The target is a bacterial ketosteroid isomerase-like protein.

Target sequence: MDDHITSIDEIMELERETCRRFQAGDVEFAMDQFVDNVVLLNPGSEILVGKEHERAALIEASKMKDLEMSWEPTEANVSASEDLAYVYGIIKIKTPDNVEMTEKYVTIWKKIDSKWKLALQIRNSNQ

Starting nanobody, numbered sequentially along the chain: EVQLVESGGGLVQAGGSLRLSCVASGIDDPGFFAAWYRQPPGNERDWVATIIAFLKFYADSVKGRFTVSRDNAKNTLYLQMNSLEPEDTATYYCWDMVNKIWGQGTLVTVSS

Modelled complex:
Amino acid sequence: MDDHITSIDEIMELERETCRRFQAGDVEFAMDQFVDNVVLLNPGSEILVGKEHERAALIEASKMKDLEMSWEPTEANVSASEDLAYVYGIIKIKTPDNVEMTEKYVTIWKKIDSKWKLALQIRNSNQ
Amino acid sequence: EVQLVESGGGLVQAGGSLRLSCVASGIDDPGFFAAWYRQPPGNERDWVATIIAFLKFYADSVKGRFTVSRDNAKNTLYLQMNSLEPEDTATYYCWDMVNKIWGQGTLVTVSS
Repeated sequence: MDDHITSIDEIMELERETCRRFQAGDVEFAMDQFVDNVVLLNPGSEILVGKEHERAALIEASKMKDLEMSWEPTEANVSASEDLAYVYGIIKIKTPDNVEMTEKYVTIWKKIDSKWKLALQIRNSNQ
Repeated sequence: EVQLVESGGGLVQAGGSLRLSCVASGIDDPGFFAAWYRQPPGNERDWVATIIAFLKFYADSVKGRFTVSRDNAKNTLYLQMNSLEPEDTATYYCWDMVNKIWGQGTLVTVSS
């Protein structure tokens, strides 16, 4: 069995599950995937370090019941040594007044203590 | 009842900066859904920027020059406008997309 493909499938499923859990109100599942000192590169913002920033943001978004937000990973790639990976995908947002907005994202994952952990996240808005 | 009041508009020379504020009252949501629009003289309202929680979006014409932000403790939305051009002359409105409420607007005039 090719461990490289198994790692790709694992990371892709982790990202899909974070979206499902977020939509069900479970922000903490996503937070468990992050390293404590995750680097966040958000549109129009300074660099933020620390998963508390993302926790706060996702909690705020999850309370906005008129907001529709989802994301879907497109492709994951894993290093030959199975210690670094990246994923890119799409975030779709539908506002309470039915305006659709889209972002592209990239996540960088590292294998730490035999577990894949999200270490850096980039968001890039289409609008 | 929800009310939105814009302020900070005025006359500025091209290349200058202004910071607009939109104060929301009657909102009990820790973060509110808000957007900035502008209406140039004799024209329709054009979308400028939107902030939804941590998500920020901009019209192409203002990217890199304008920054939207908010202060949840004060229920205030900001629009920092840098490198202003005469084409930015407009009445600027904030819009609450949940309650479907417009503010009164604040006039920005950019002179050449």

All structures and effects described here were predicted by computation and assessed at the binding interface; none was measured.

The mutation of Ala53 to Phe, in the binder's CDR2, was evaluated for its effect on binding, and the prediction was strongly unfavorable. In the starting design, which served as the first baseline, Ala53 lay against Glu60 and Ala61 of a target helix and the nearby Met64. The mutant could not be placed reliably on the target, perhaps because a space suited to a methyl group had no room for a ring. The baseline was kept.

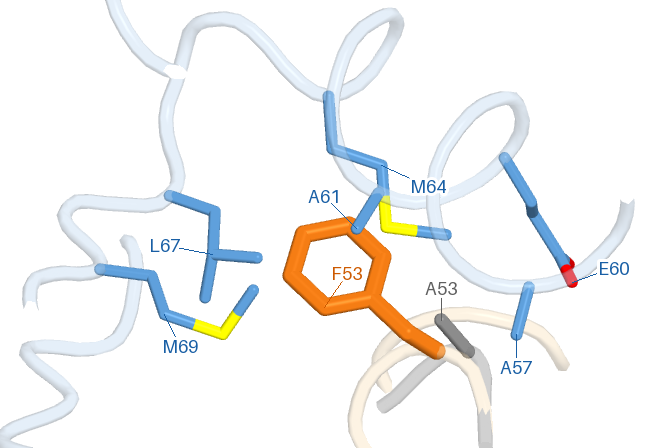
Ala53 to Phe, overlaid on the baseline pose near target Glu60, Ala61 and Met64, with the old side chain gray, the new one orange and target residues blue. These views use one predicted model apiece and draw its polar contacts as dashes; the description keeps to bonds found in a majority of the models.

With Gly31 mutated to Met in CDR1, the binder was predicted to underperform the baseline. Gly31 had only grazed target Glu60, and the mutant had no dependable binding arrangement. The loop may have needed the compactness or backbone freedom of glycine, which was retained.

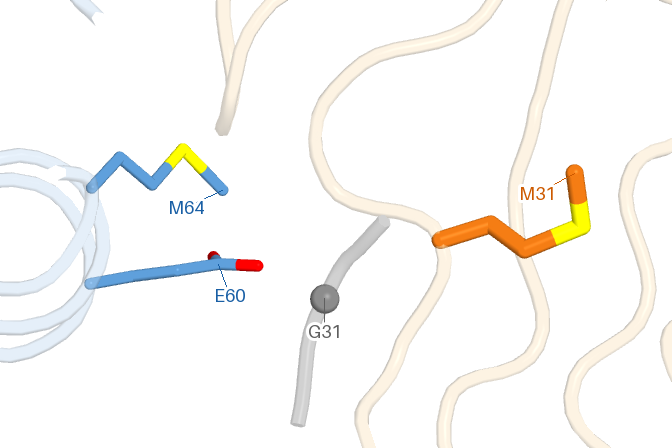
Gly31 to Met, overlaid on the baseline pose beside target Glu60 and Met64.

When Leu55 to Ser was modeled in CDR2, the complex was stabilized. Leucine had rested against target Ile93, whereas serine formed hydrogen bonds with Glu103 and Arg123, charged residues on the target's strands. A small hydroxyl group probably suited these partners better than a hydrocarbon did. The binder's Ile52 took up the contact with Ile93, although hydrogen bonding from binder Trp95 to target Asp97 and a salt bridge from binder Arg70 to target Glu60 were lost. This mutant became the baseline.

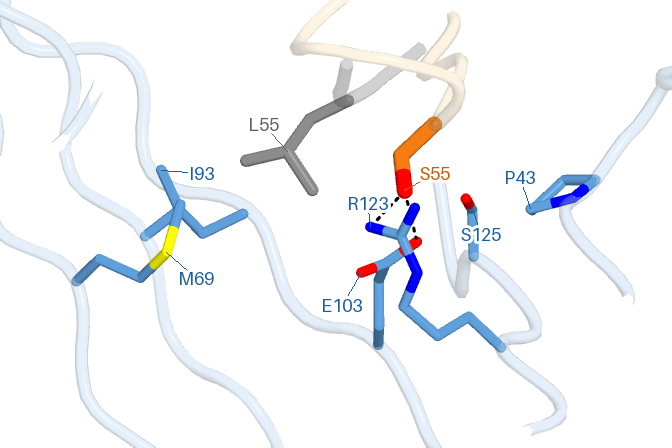
Leu55 to Ser, with target Ile93, Glu103 and Arg123.

Thr50 to Trp and Ile52 to Leu were evaluated together in CDR2, and the predicted effect on binding was strongly unfavorable. Position 50 moved from target Met101 to Thr95 and Pro96, and position 52 from target Ile93 to Ala61, Met64 and Leu67. The binder shifted, and its Lys56 and Phe57 lost their hold on target Ser125. The bulky indole may have displaced the loop, but the two effects could not be separated. Neither mutation was kept.

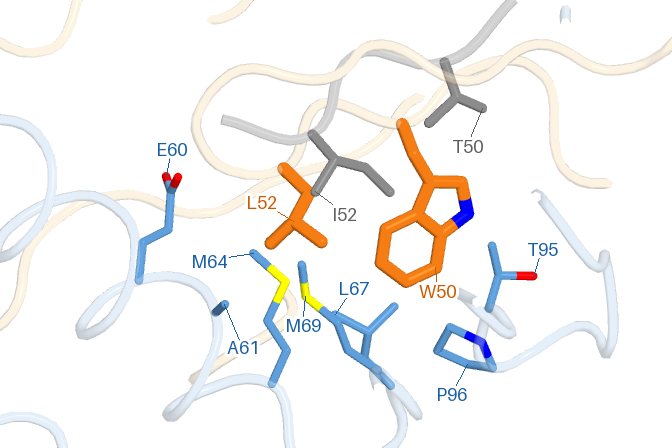
Thr50 to Trp and Ile52 to Leu, with target Ala61, Met64, Leu67, Thr95 and Pro96.

The mutant carrying Tyr58 to Asn in CDR2 was predicted to fall short of the baseline. Both residues made a backbone-to-backbone hydrogen bond with the target's terminal Gln127, but only tyrosine also packed against it. Losing the surface of the ring was the likely cost, and Tyr58 stayed.

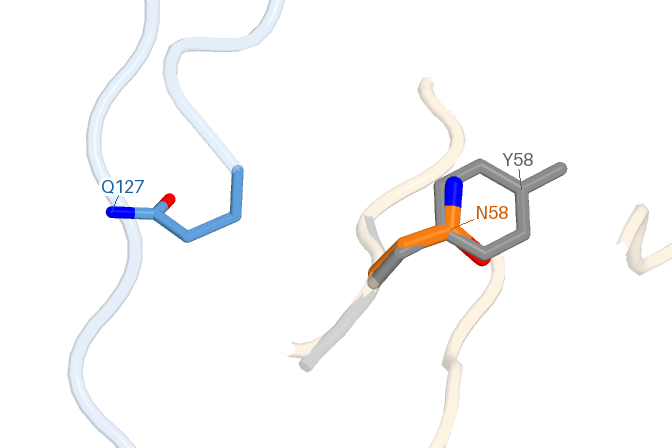
Tyr58 to Asn, beside target Gln127.

Modeling Met97 to Val in CDR3 greatly destabilized the predicted complex. Methionine had spanned target Met64, Thr95 and Pro96, while valine reached only Pro96. The binder changed position, and its Phe33, Thr50 and Ile52 lost contacts as well. A long, flexible side chain appeared necessary to cover this largely nonpolar patch, and the baseline stood.

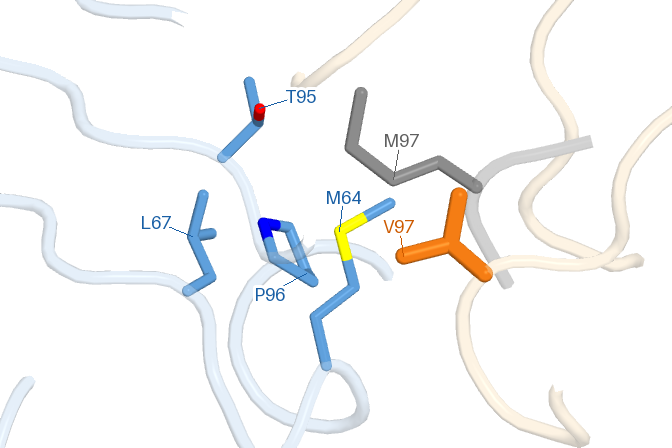
Met97 to Val, with target Met64, Leu67, Thr95 and Pro96.

For Phe57 to Met in CDR2, the predicted effect on binding was unfavorable. The ring had lain across target Ile93, Met101, Glu103, Ser125 and Gln127. Methionine kept Met101 and Gln127 but traded the rest for Val99 and Glu100, and the binder's neighboring Lys56 lost hydrogen bonds to target Gly44 and Ser125. A flat, rigid ring probably held this stretch against the strands better than a flexible chain. The mutation was dropped.

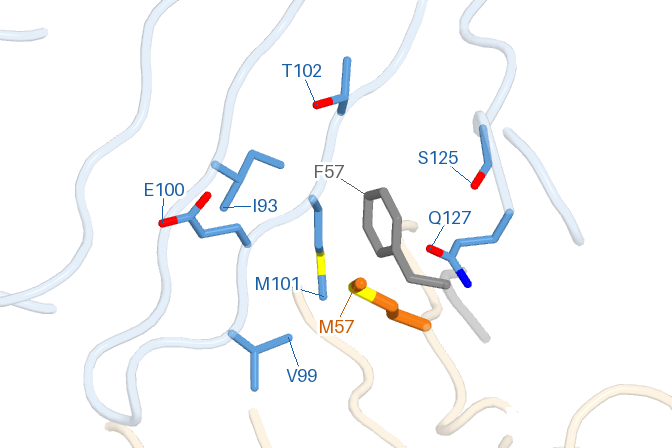
Phe57 to Met, with target Ile93, Val99, Glu100, Met101, Ser125 and Gln127.

With Phe57 mutated to Tyr, the binder was predicted to outperform the baseline. Tyrosine preserved the packing on target Met101, Glu103 and Ser125, reached Pro43, and added hydrogen bonds to Glu103 and Arg123. Nearby, binder Phe54 and Lys56 gained backbone hydrogen bonds to target Ser45 and Pro43, while binder Trp47, Thr50 and Ile52 gave up some nonpolar contacts. The site seemed to reward a ring with a polar tip that could engage the charged pair. This mutant became the baseline.

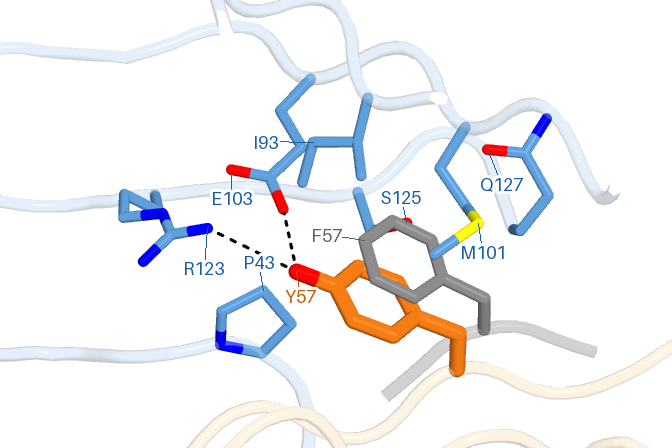
Phe57 to Tyr, with target Pro43, Met101, Glu103, Arg123 and Ser125.

When Tyr58 to Asn was modeled again, now alongside Tyr57, the complex was essentially unaffected. In this baseline Tyr58 only brushed target Gln127, as did the asparagine, although the binder's framework Lys63 lost a hydrogen bond to that residue's backbone. The ring presumably had little packing left to lose, which showed how the cost of a mutation could depend on its neighbors. Tyr58 was retained.

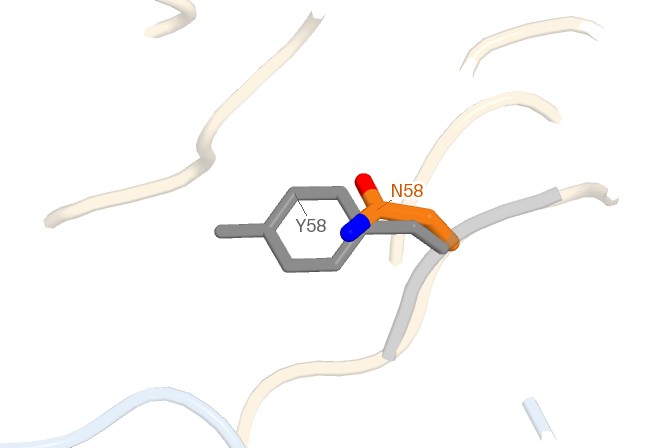
Tyr58 to Asn, with no target residue near enough to be drawn.

Phe54 to Asp in CDR2 and Val98 to Lys in CDR3 were evaluated as a pair, and the binding prediction was favorable. Phe54 had touched target Leu48 and His53 and made a backbone hydrogen bond to Ser45; aspartate kept only the Leu48 contact. Val98 had packed against target Met64, which lysine scarcely reached. The binder's Met97 gained target Leu67, while its Lys100 left Pro96. These contacts did not readily explain the improvement, and neither mutation could be credited alone. Both entered the baseline.

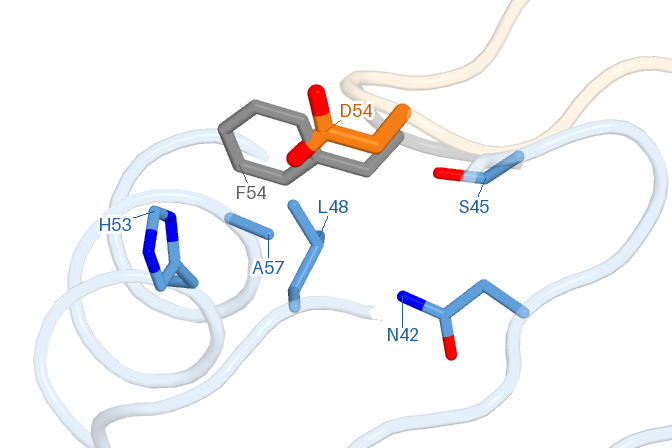
Phe54 to Asp, with target Ser45, Leu48 and His53.

A mutant with Asp29 changed to Trp in CDR1 was predicted to perform like the baseline. Aspartate had sat near the similarly charged target Glu60, and tryptophan made no lasting contact with the target. Removing the apparent repulsion brought no clear benefit, so Asp29 remained.

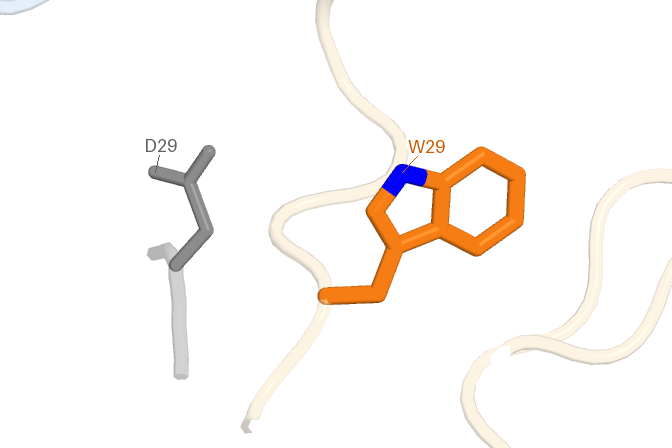
Asp29 to Trp, with the earlier binder overlaid on the new pose and no target residue near enough to be drawn.

When Ser55 to Glu and, in CDR3, Trp95 to Arg were modeled together, the complex was greatly destabilized. Glutamate replaced serine's hydrogen bond to target Arg123 with a salt bridge, but it also brought a negative charge close to target Glu103. Arginine formed a salt bridge with target Asp97 at the expense of tryptophan's packing on Pro96 and Asp97. Binder Phe33 and Ala53 also lost contacts with the target helix. Repulsion, lost packing or both may have outweighed the new ion pairs, and neither mutation was kept.

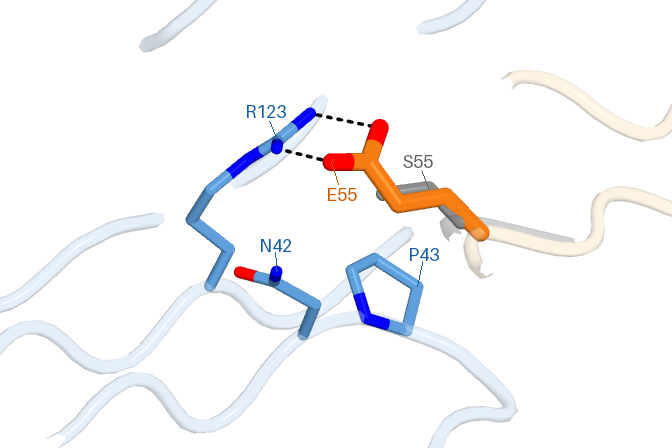
Ser55 to Glu, with target Asn42, Pro43 and Arg123.

Ser55 to Lys was evaluated alone, and its predicted effect on binding was strongly unfavorable. Serine had nestled against target Pro43 while hydrogen bonding to Arg123, but lysine found no stable partner. The binder shifted, and its Phe33 and Met97 both lost target Leu67. A long, positive side chain was probably hard to accommodate beside the arginine, and the baseline was unchanged.

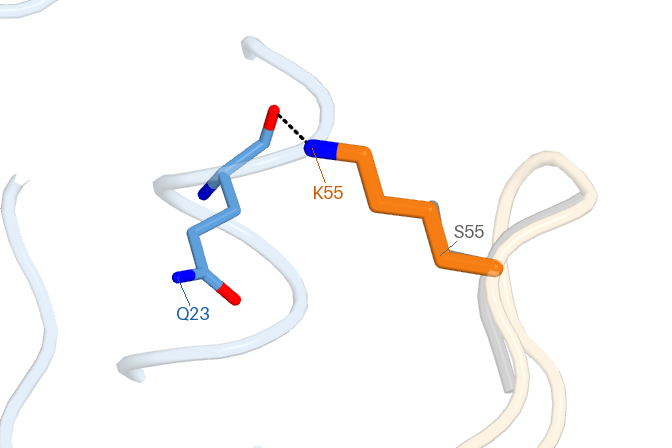
Ser55 to Lys, with the earlier binder overlaid on the new pose and target Gln23 drawn.

With Pro30 mutated to Gly in CDR1 and Ile52 to Leu in CDR2, the binder was predicted to match the baseline roughly. Neither residue at position 30 engaged the target consistently. Ile52 had lightly touched target Leu67, Ile93, Thr95 and Met101, whereas leucine settled against Ile93; meanwhile, binder Met97 lost target Leu67. The tolerance of leucine here hinted that Trp50 had caused the earlier large loss, although the backgrounds differed. Neither mutation was adopted.

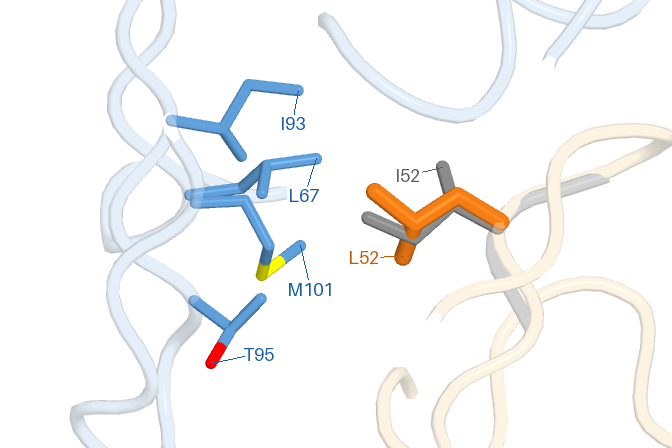
Ile52 to Leu, with target Leu67, Ile93, Thr95 and Met101.

Modeling Ser55 to Ile destabilized the predicted complex. Isoleucine packed against target Asn42, Pro43 and Arg123 but could not supply serine's hydrogen bond. The binder's Lys56 also lost its backbone bond to target Pro43, and its Ala53 and Asp54 parted from target Ala57 and Leu48. The branched side chain seemed to push the surrounding loop away, and serine was kept.

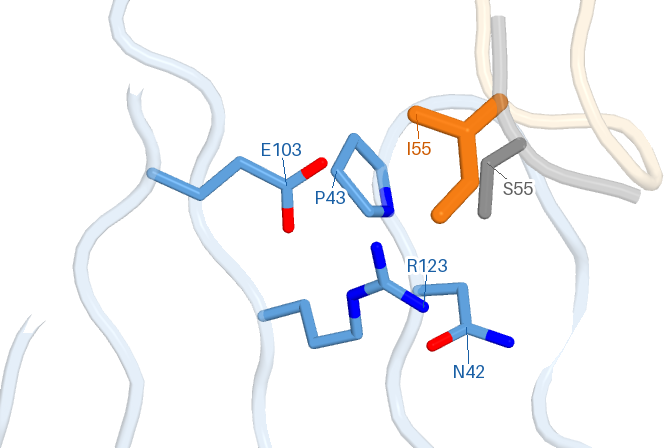
Ser55 to Ile, with target Asn42, Pro43, Glu103 and Arg123.

For Ser55 to Tyr, the predicted effect on binding was strongly unfavorable. Tyrosine touched target Asn42 and Arg123 and hydrogen bonded to Glu54 and Arg123. However, serine's contact with target Pro43 disappeared, as did the backbone bond from binder Lys56 to that proline and the contact of binder Met97 with target Leu67. A hydroxyl group was evidently not enough, and small size probably mattered too. The baseline stood.

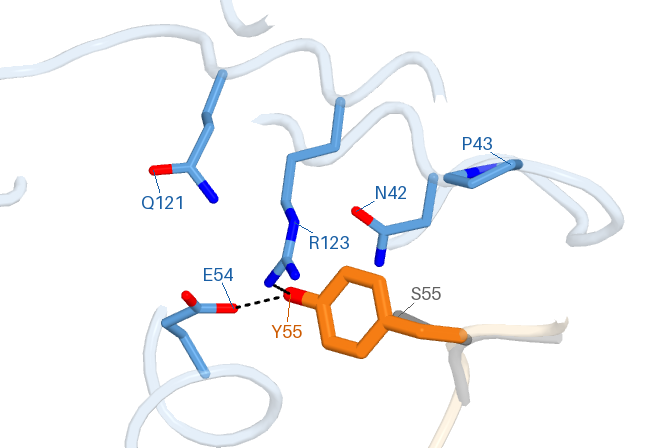
Ser55 to Tyr, with target Asn42, Pro43, Glu54 and Arg123.

The mutant carrying Phe33 to Leu in CDR1 was predicted to underperform the baseline. Phenylalanine had covered target Glu60, Ala61, Met64 and Leu67, whereas leucine held no steady contact. Binder Phe32 and Ile52 moved onto target Met64, but binder Met97 lost target Leu67. The broad ring seemed to fill this surface in a way that leucine could not, and Phe33 was retained.

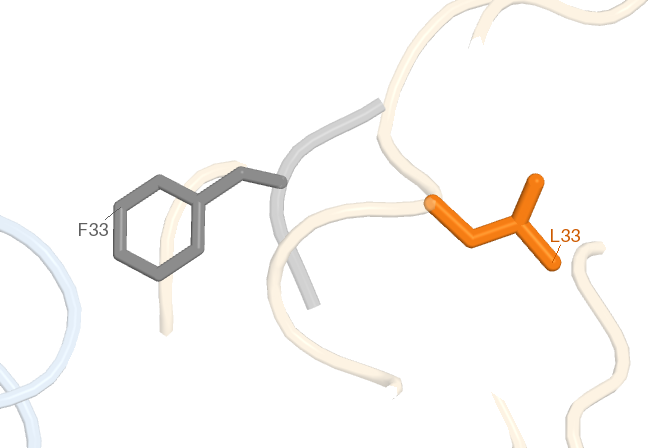
Phe33 to Leu, with the earlier binder overlaid on the new pose and no target residue near enough to be drawn.

The best design overall combined Phe54 to Asp, Leu55 to Ser, Phe57 to Tyr and Val98 to Lys. Its interface was modeled with confidence, and it was predicted to bind far better than the starting nanobody.

Final sequence: EVQLVESGGGLVQAGGSLRLSCVASGIDDPGFFAAWYRQPPGNERDWVATIIADSKYYADSVKGRFTVSRDNAKNTLYLQMNSLEPEDTATYYCWDMKNKIWGQGTLVTVSS

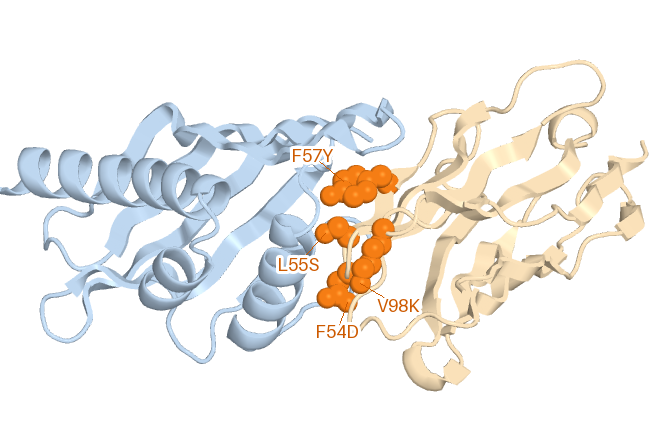
The whole final complex, with the target pale blue, the binder pale orange and the side chains that differ from the start as orange spheres.

The predictions favored a binder that met two kinds of target surface. At the polar site around target Glu103 and Arg123, they favored a small hydrogen-bonding serine at binder position 55 and a tyrosine at 57, whose ring lay on the strands while its hydroxyl reached the charged pair. Binder Lys56 and Tyr58 supported this arrangement through hydrogen bonds to the target backbone at Pro43, Gly44 and Gln127. On the largely nonpolar surface formed by target Ala61, Met64, Leu67, Thr95 and Pro96, they favored an aromatic ring at binder position 33 and a long, flexible methionine at 97, with Trp95 alongside on target Pro96 and Asp97. Asp54 and Lys98 were favored only as a pair.

The predictions disfavored added bulk at binder positions 31 and 53, and possibly 50, as well as smaller side chains at 33 and 97 and loss of the ring at 57. Every larger residue tried at 55 fared worse than serine, although glutamate was tested only with a second mutation. New salt bridges or hydrogen bonds brought no predicted gain when they came with the loss of these close fits.